The surface the binder covers is a stretch of β-strand with exposed backbone, flanked by helices and short loops, where hydrophobic side chains lie beside an arginine and a glutamate. It belongs to a GIY-YIG domain-containing protein from a Puniceicoccaceae bacterium, and the sequence used may be one domain of that protein. The binder is an antibody Fv. All structures and changes in binding here are predicted, and none is measured.

Target: MSSYSQSGTWSVYIIRCADSTLYTGISTNVTRRFEEHTSSSPRSAKYLRGRTPLELIYAKEIGTQSEATIEERRIKALTKAQKLNLVAELS

Starting design: VH: DVQLQESGPGLVKPSQSLSLTCTVTGYSITRGGYWNWIRQFPGNELEWMGYIHFLGITSYNPSLKSRISITRDTSKNQFFLQLNPVTTEDTATYYCARSIFGSSSFAYWGQGTLVTVSA VL: DIKMTQSPSLMSASPGEKVTMTCSASSSSSYLYWYQQKPRSSPKPWIYLISKLASGVPARFSGSGSGTSYSLTISSMEAEDAATYYCQQHFIPRITFGAGTKLEIK

Predicted starting complex, target first:
Amino acid sequence: MSSYSQSGTWSVYIIRCADSTLYTGISTNVTRRFEEHTSSSPRSAKYLRGRTPLELIYAKEIGTQSEATIEERRIKALTKAQKLNLVAELS
Amino acid sequence: DVQLQESGPGLVKPSQSLSLTCTVTGYSITRGGYWNWIRQFPGNELEWMGYIHFLGITSYNPSLKSRISITRDTSKNQFFLQLNPVTTEDTATYYCARSIFGSSSFAYWGQGTLVTVSA
Amino acid sequence: DIKMTQSPSLMSASPGEKVTMTCSASSSSSYLYWYQQKPRSSPKPWIYLISKLASGVPARFSGSGSGTSYSLTISSMEAEDAATYYCQQHFIPRITFGAGTKLEIK
């Protein structure tokens, strides 16, 4: 697949954890960031450690880091059901 | 409309490799979606086998992890199942399917292809 | 292995009867899905996210449950509802289907 984020373009993403909880993050390269989370790297998010295996369920290009941070905050405030509705709308 | 069609040999010998193709029309497999293989055994039991994500990330059923590979050819809008080695217990109808919530909520299914594993 | 147990495996109902079938998982999950399958057809999404009806599903169908115990209910059986119904749960990295409930019209 040739469609990953270009330098400077930020995406928001959602990961489903083994315990069914949802984690929201932002990155310029969602595929690389997801791989970091699954590998137990020192760069993986603390919240995700111990919640493996993980599944990437949502990714969307946003724009600037500031814009993606705003969208990340908005998504984090959603209920789990609302986050899953967001995932369904992407598909 | 999104349509999925399975193709491949209907008969495979034990210890050999099973290879199937899913041809997708009406939607690009790189635009979105989760592109799954699901099989149904002769007793009608369903088993999710795995998917390839629109970004190219794969996820596999742990019961199959040592034997399964899912790949794609984006220029042909196809994705593939390989299962190696097979036994007679792999005899099933194989479906490809597009899911909405990761590997859940399978909204679009192919019509299925029967694969018999027999000496 | 995670197993889902559907009960009953086979049932019959007359037109107009209320139908309830159940799905129990050996491990908990947040969400459960139901599929309808008729002979010579692939499964169709029927109920998603425990209780939301898929497009085109008649309002007489409903889903409920939490934790490890879920049900699909038809408020008033119709002949077209005769089919096999599968429940399905997502427990990463595994998807598990129940063995199905075959529903026949009397």

Binder residues carry H: for the heavy chain or L: for the light chain, numbered sequentially along each. Target residues have no prefix. At the start, H:Tyr34 hydrogen bonds to the backbone of Leu56 and Ile57, while H:Tyr51, L:His90 and the backbone of H:Ser103 bond to Glu55. H:Phe101 and L:Tyr31 lean on the target's last helix. Each trial is built on and compared with the reference, the best design so far.

Trial 1 combines H:phenylalanine 54 to glutamine in CDR-H2 with H:isoleucine 100 to valine and H:serine 104 to proline in CDR-H3. Against the target, this variant is predicted to perform better than the starting design. H:Phe54 has no stable partner, whereas H:Gln54 grazes Leu90. H:Val100 rests on Ser91 as the isoleucine does, and H:Pro104 gives up the serine's faint touch on Arg16. Proline may stiffen the loop, but these small contact changes explain little, and no one mutation can take the credit. All three are carried forward.

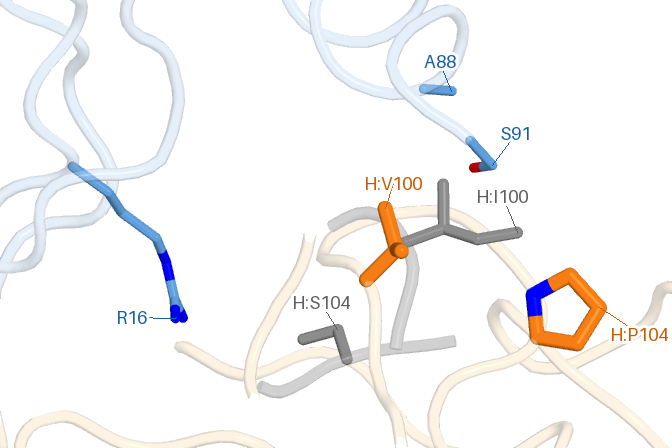
H:isoleucine 100 to valine and H:serine 104 to proline near Arg16, Ala88 and Ser91, with old side chains gray, new ones orange and target residues blue. In every panel, a dashed line is a polar contact in that particular model; some don't hold up in repeat predictions, and the text doesn't count them.

Trial 2 makes H:leucine 55 to threonine in CDR-H2, H:serine 103 to aspartate in CDR-H3 and L:isoleucine 92 to valine in CDR-L3. In the model, the variant seems to bind far less strongly than the reference. Beforehand, H:Leu55 lies against Val30, H:Ser103 now just reaches Ser91, and L:Ile92 covers Arg16, Pro53, Leu54 and Glu55. The variant cannot be placed reliably, so its contacts are unknown. A polar group beside Val30 or a new charge in CDR-H3 could be costly, but the trial does not separate them. The reference stands.

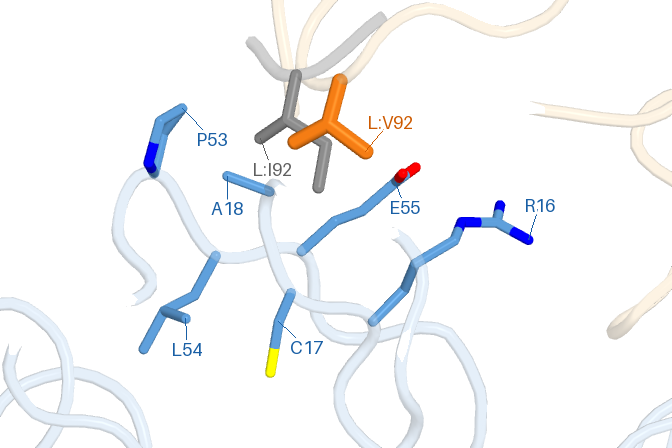
L:isoleucine 92 to valine, with Arg16, Pro53, Leu54 and Glu55.

Trial 3 takes L:isoleucine 92 to valine alone. Per the model, this mutation probably boosts affinity. Valine keeps the isoleucine's partners and adds Cys17 and Ala18, which suggests that the shorter side chain lets CDR-L3 settle closer. L:Pro93 also comes to rest on Pro53 and Glu55, and H:Gln54 gains a hydrogen bond to the Ala59 backbone, though H:Phe101 leaves Val87. The valine is kept. The loss in trial 2 therefore seems to involve one or both heavy-chain mutations.

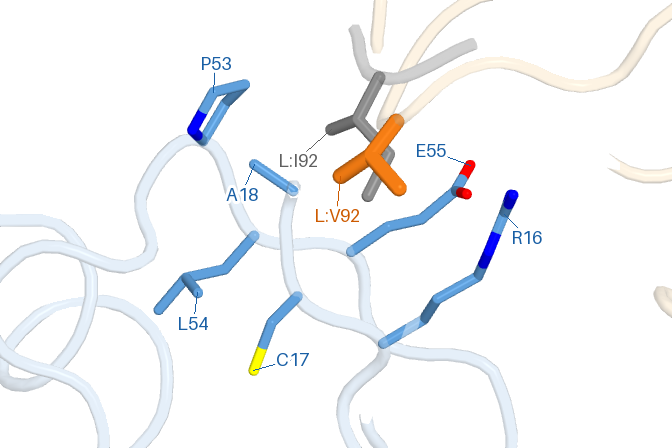
L:isoleucine 92 to valine, with Arg16, Cys17, Ala18 and Pro53 through Glu55.

Trial 4 changes H:leucine 55 to valine. The variant is computed to outperform the reference. Leucine contacts Val30 and Ala59, whereas with valine the residue's backbone hydrogen bonds to Thr31. A compact, β-branched hydrophobic side chain may position the CDR-H2 main chain better against this helix. H:Val55 joins the reference.

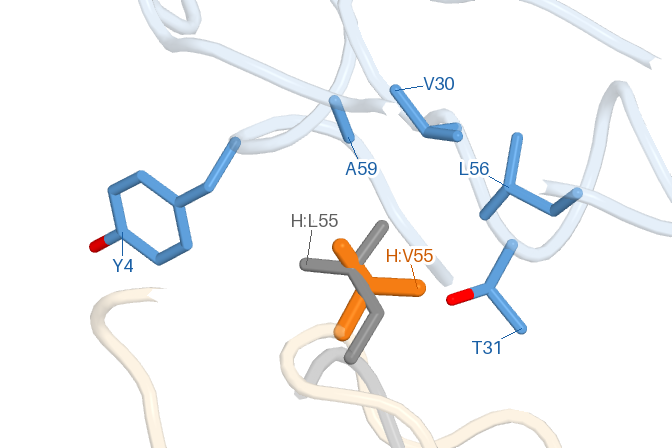
H:leucine 55 to valine, with Val30, Thr31, Leu56 and Ala59.

Trial 5 changes H:serine 103 to glycine. As modelled, the variant seems to bind about as strongly as the reference. The serine by now hydrogen bonds to Ser91, while glycine only brushes Ala88, and H:Val100 slips away from Val87 and Leu90. A bond to the last residue of the target chain may be worth little, since water competes well at such exposed sites. Serine stays.

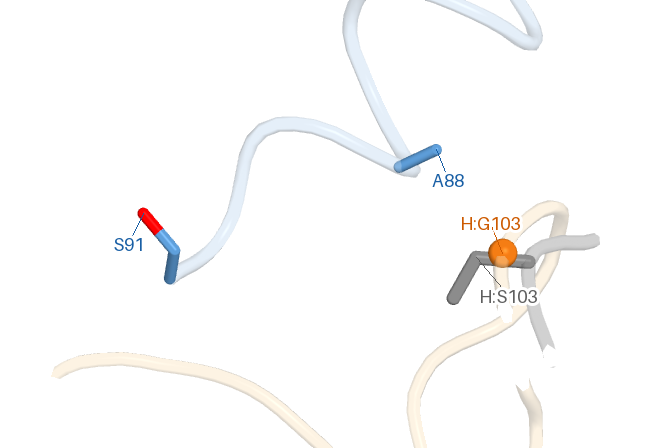
H:serine 103 to glycine, with Ala88 and Ser91.

Trial 6 changes H:glycine 32 to tryptophan in CDR-H1. Per the model, this probably lowers affinity. Glycine hardly reaches Leu90, while tryptophan spreads over Leu56, Ile57, Tyr58 and Leu90 and hydrogen bonds to the Ile57 backbone. However, the bonds from H:Gln54 to the Ala59 backbone and from H:Arg98 to the Leu90 backbone disappear, and H:Val100 moves from Leu90 to Ser91. The bulky ring appears to win its contacts by displacing those of its neighbors. Glycine is retained.

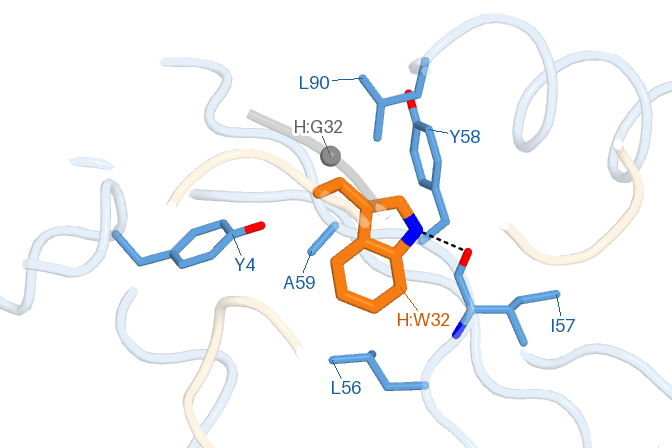
H:glycine 32 to tryptophan, with Leu56, Ile57, Tyr58 and Leu90.

Trial 7 changes H:phenylalanine 101 to tryptophan in CDR-H3. Against the target, the variant is predicted to perform far worse than the reference. Phenylalanine sits among Arg16, Ile57 and Leu84, bridging the strands and the last helix. Tryptophan keeps Arg16 and Ile57 but loses Leu84. H:Arg98 also loses its bond to Leu90, and H:Val100 parts from Val87 and Leu90. The larger ring probably fits this space poorly and lifts CDR-H3 off the helix. The mutation is dropped.

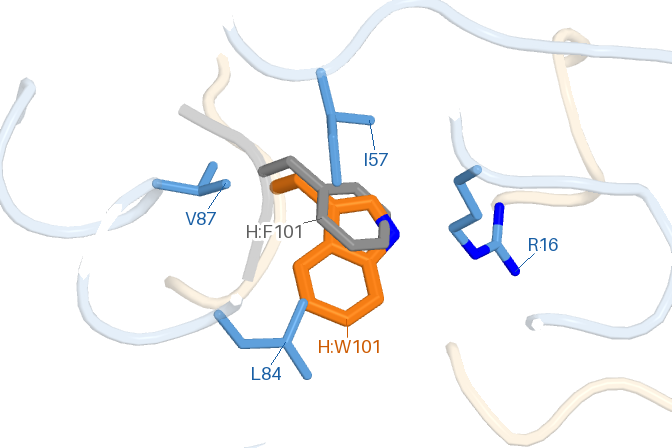
H:phenylalanine 101 to tryptophan, with Arg16, Ile57, Leu84 and Val87.

Trial 8 changes H:tyrosine 51 to phenylalanine in CDR-H2. From the prediction, it seems that the variant binds less strongly than the reference. Removing the hydroxyl removes the hydrogen bond to Glu55 and leaves the ring in only marginal contact. New bonds from H:Tyr34 to Glu55 and from H:His53 to the Leu56 backbone apparently do not compensate. Since the two side chains differ only by that hydroxyl, its bond to the carboxylate probably matters. Tyrosine stays.

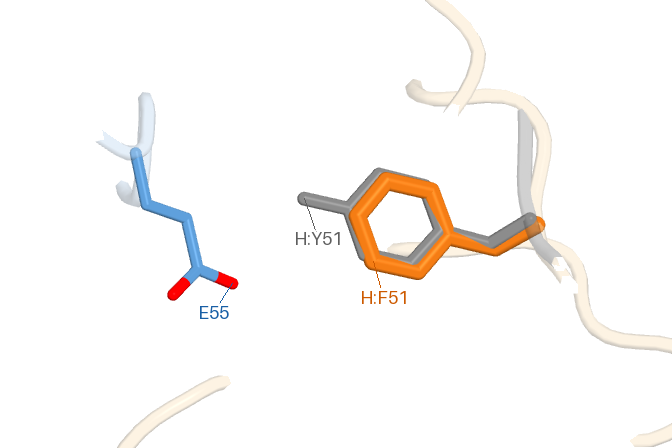
H:tyrosine 51 to phenylalanine, with Glu55.

Trial 9 changes H:histidine 53 to phenylalanine, also in CDR-H2. The model indicates that this probably raises affinity. Histidine contacts Leu56 alone, while phenylalanine extends along Leu56, Ile57 and Tyr58. A somewhat larger, nonpolar ring plausibly suits this hydrophobic length of strand and has no polar atoms to strip of water. H:Phe53 is carried forward.

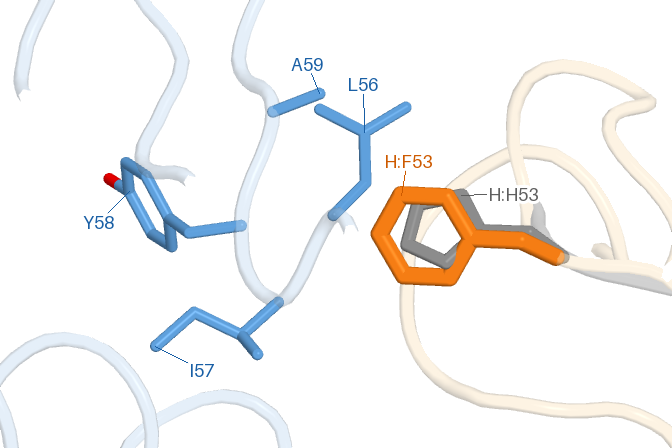
H:histidine 53 to phenylalanine, with Leu56 through Ala59.

Trial 10 changes H:valine 55 to isoleucine. Its computed performance is on par with the reference. In the current reference, valine touches Val30 as well as bonding through its backbone to Thr31, and isoleucine keeps only Val30. H:Arg98 gains contact with Ser91, while H:Gln54 no longer nestles against Ala59, H:Val100 leaves Leu90 and H:Ser103 loses its bond to Ser91. The contacts do not explain the tie, but either β-branched hydrophobic residue seems acceptable. Valine remains.

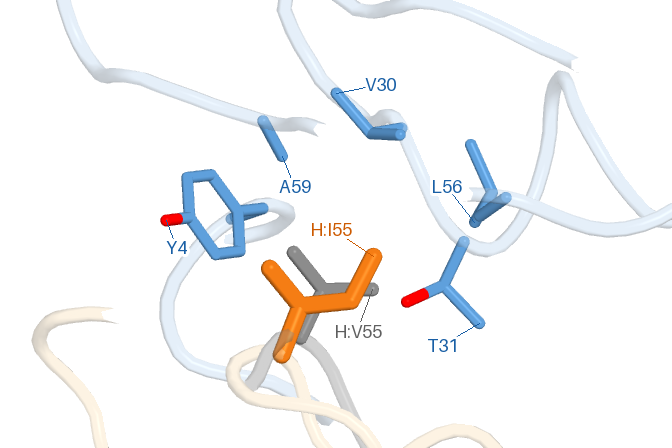
H:valine 55 to isoleucine, with Val30, Thr31, Leu56 and Ala59.

Trial 11 combines H:glycine 32 to leucine in CDR-H1, H:arginine 98 to lysine in CDR-H3 and L:tyrosine 31 to phenylalanine in CDR-L1. As modelled, the variant seems to bind far more weakly than the reference. Before the mutations, H:Gly32 skims Leu90, H:Arg98 bonds to the Leu90 backbone and L:Tyr31 lies against Arg16. No dependable complex emerges afterward. Crowding at H:32 would agree with trial 6, but the missing guanidinium or hydroxyl could also be responsible. None of the three is kept.

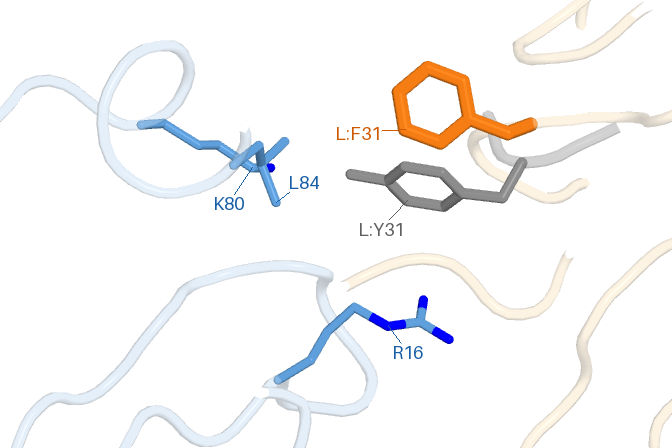
L:tyrosine 31 to phenylalanine, laid onto the reference's pose, with Arg16, Lys80 and Leu84.

Trial 12 changes H:glycine 102 to alanine in CDR-H3. Per the model, this probably leaves affinity about the same. Glycine has no consistent contact, and the added methyl reaches Leu84. Meanwhile H:Arg98 and H:Val100 let go of Leu90, and H:Ser103 loses its bond to Ser91. The gain on one part of the helix may offset the losses at its end. The reference is unchanged.

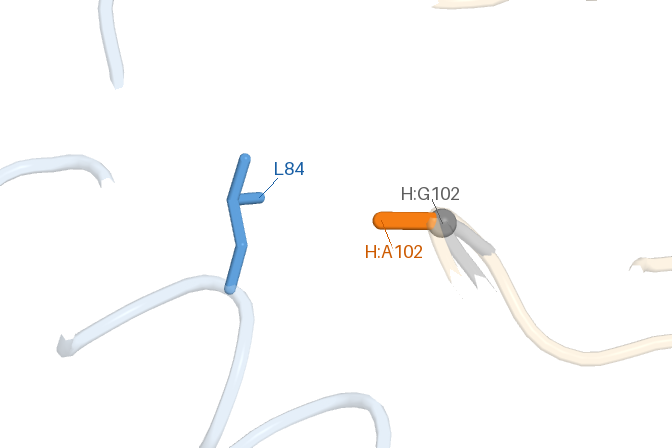
H:glycine 102 to alanine, with Leu84.

Trial 13 changes H:phenylalanine 53 to leucine. Against the target, the variant is expected to perform far worse than the reference. Phenylalanine covers Leu56, Ile57 and Tyr58, whereas the leucine variant has no trustworthy placement from which to read contacts. Both histidine and phenylalanine support a complex, so the position probably needs a flat ring, with hydrophobicity alone being insufficient. Phenylalanine stays.

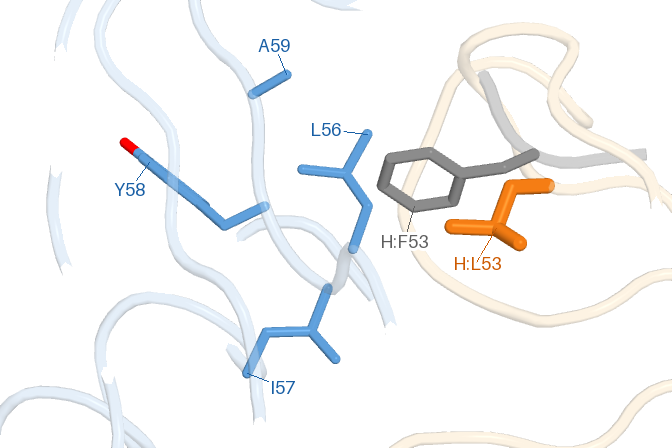
H:phenylalanine 53 to leucine, with Leu56 through Ala59.

Trial 14 changes L:phenylalanine 91 to methionine in CDR-L3. In the prediction, the variant seems to bind about as strongly as the reference. Both side chains only graze Arg16 and Glu55, which may be why exchanging a ring for a flexible chain matters so little. The mutation is not taken up.

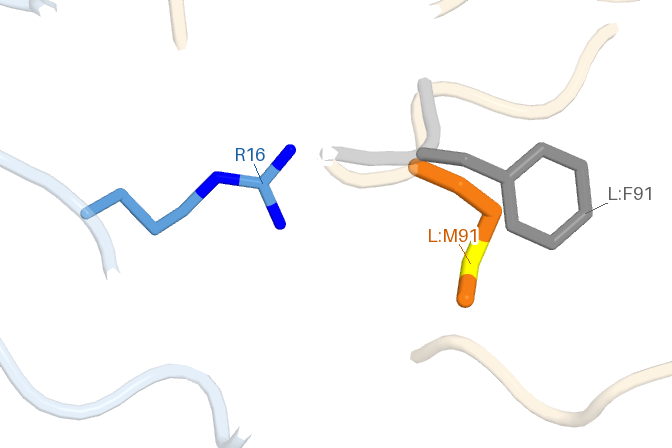
L:phenylalanine 91 to methionine, with Arg16.

Trial 15 combines H:glutamine 54 to histidine and H:isoleucine 57 to valine in CDR-H2 with L:proline 93 to glycine in CDR-L3. Per the model, the set probably boosts affinity. H:His54 preserves the glutamine's contact with Ala59 and its bond to that backbone. H:Val57 keeps Thr31, Phe34 and Leu56 but no longer reaches Glu35. Where L:Pro93 rests on Pro53 and Glu55, L:Gly93 makes a backbone hydrogen bond to Glu55, plausibly through the amide hydrogen that proline lacks. Elsewhere H:Phe101 regains Val87, while H:Val55 leaves Val30, H:Val100 leaves Val87 and L:Val92 leaves Ala18. The mutations are not tested separately, so the gain belongs to the set, which is kept.

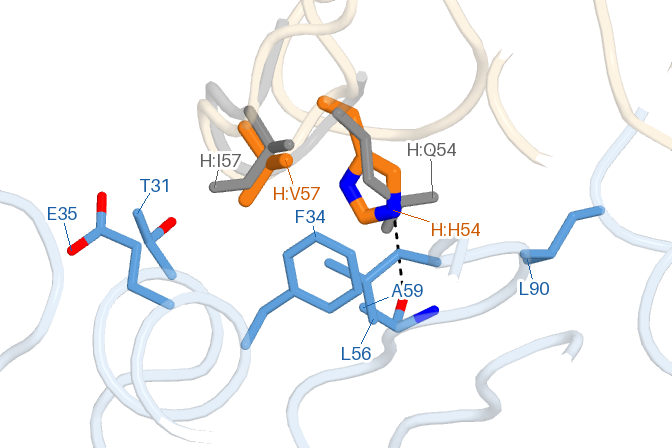
H:isoleucine 57 to valine and H:glutamine 54 to histidine, with Thr31, Phe34, Glu35, Leu56 and Ala59.

The trial 15 variant is the best design overall. Its interface is modelled with confidence, and it is predicted to bind far better than the start. It carries the new residues H:Phe53, H:His54, H:Val55, H:Val57, H:Val100, H:Pro104, L:Val92 and L:Gly93.

Final design: VH: DVQLQESGPGLVKPSQSLSLTCTVTGYSITRGGYWNWIRQFPGNELEWMGYIFHVGVTSYNPSLKSRISITRDTSKNQFFLQLNPVTTEDTATYYCARSVFGSPSFAYWGQGTLVTVSA VL: DIKMTQSPSLMSASPGEKVTMTCSASSSSSYLYWYQQKPRSSPKPWIYLISKLASGVPARFSGSGSGTSYSLTISSMEAEDAATYYCQQHFVGRITFGAGTKLEIK

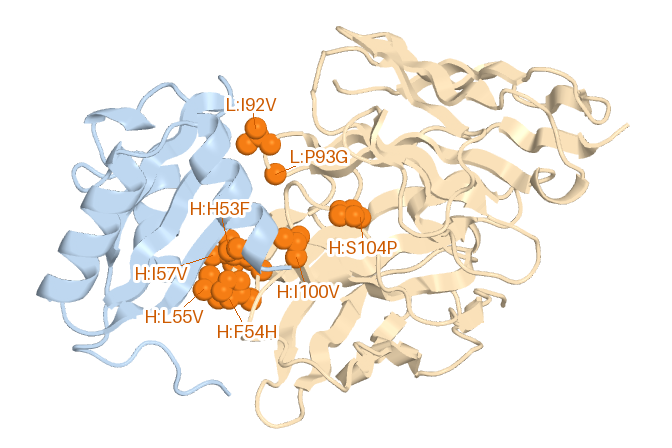
The whole final complex, with the target pale blue, the binder pale orange and side chains that differ from the start as orange spheres.

For this target, the predictions favor a binder that covers the strand from Glu55 to Ala59 with well-fitted rings and hydrogen bonds. Phenylalanine is preferred at H:53, along Leu56 to Tyr58, and at H:101, between the strands and the last helix. Glu55 is best served with the tyrosine hydroxyl at H:51, accompanied in the final model by L:His90 and the L:Gly93 backbone. H:Tyr34 and H:His54 bond to the strand's backbone, though their individual worth is untested. Around this core, compact hydrophobic side chains do well: valine or isoleucine at H:55 near Val30 and Thr31, and valine at L:92 near Arg16 and Pro53.

The predictions disfavor tryptophan at H:32 or H:101, leucine in place of the ring at H:53, and loss of the H:51 hydroxyl. Threonine at H:55 and aspartate at H:103 are suspect as a pair, while the modest single mutations at H:102, H:103 and L:91 make little difference. Added bulk is best avoided wherever its new contacts come at the expense of the surrounding ones.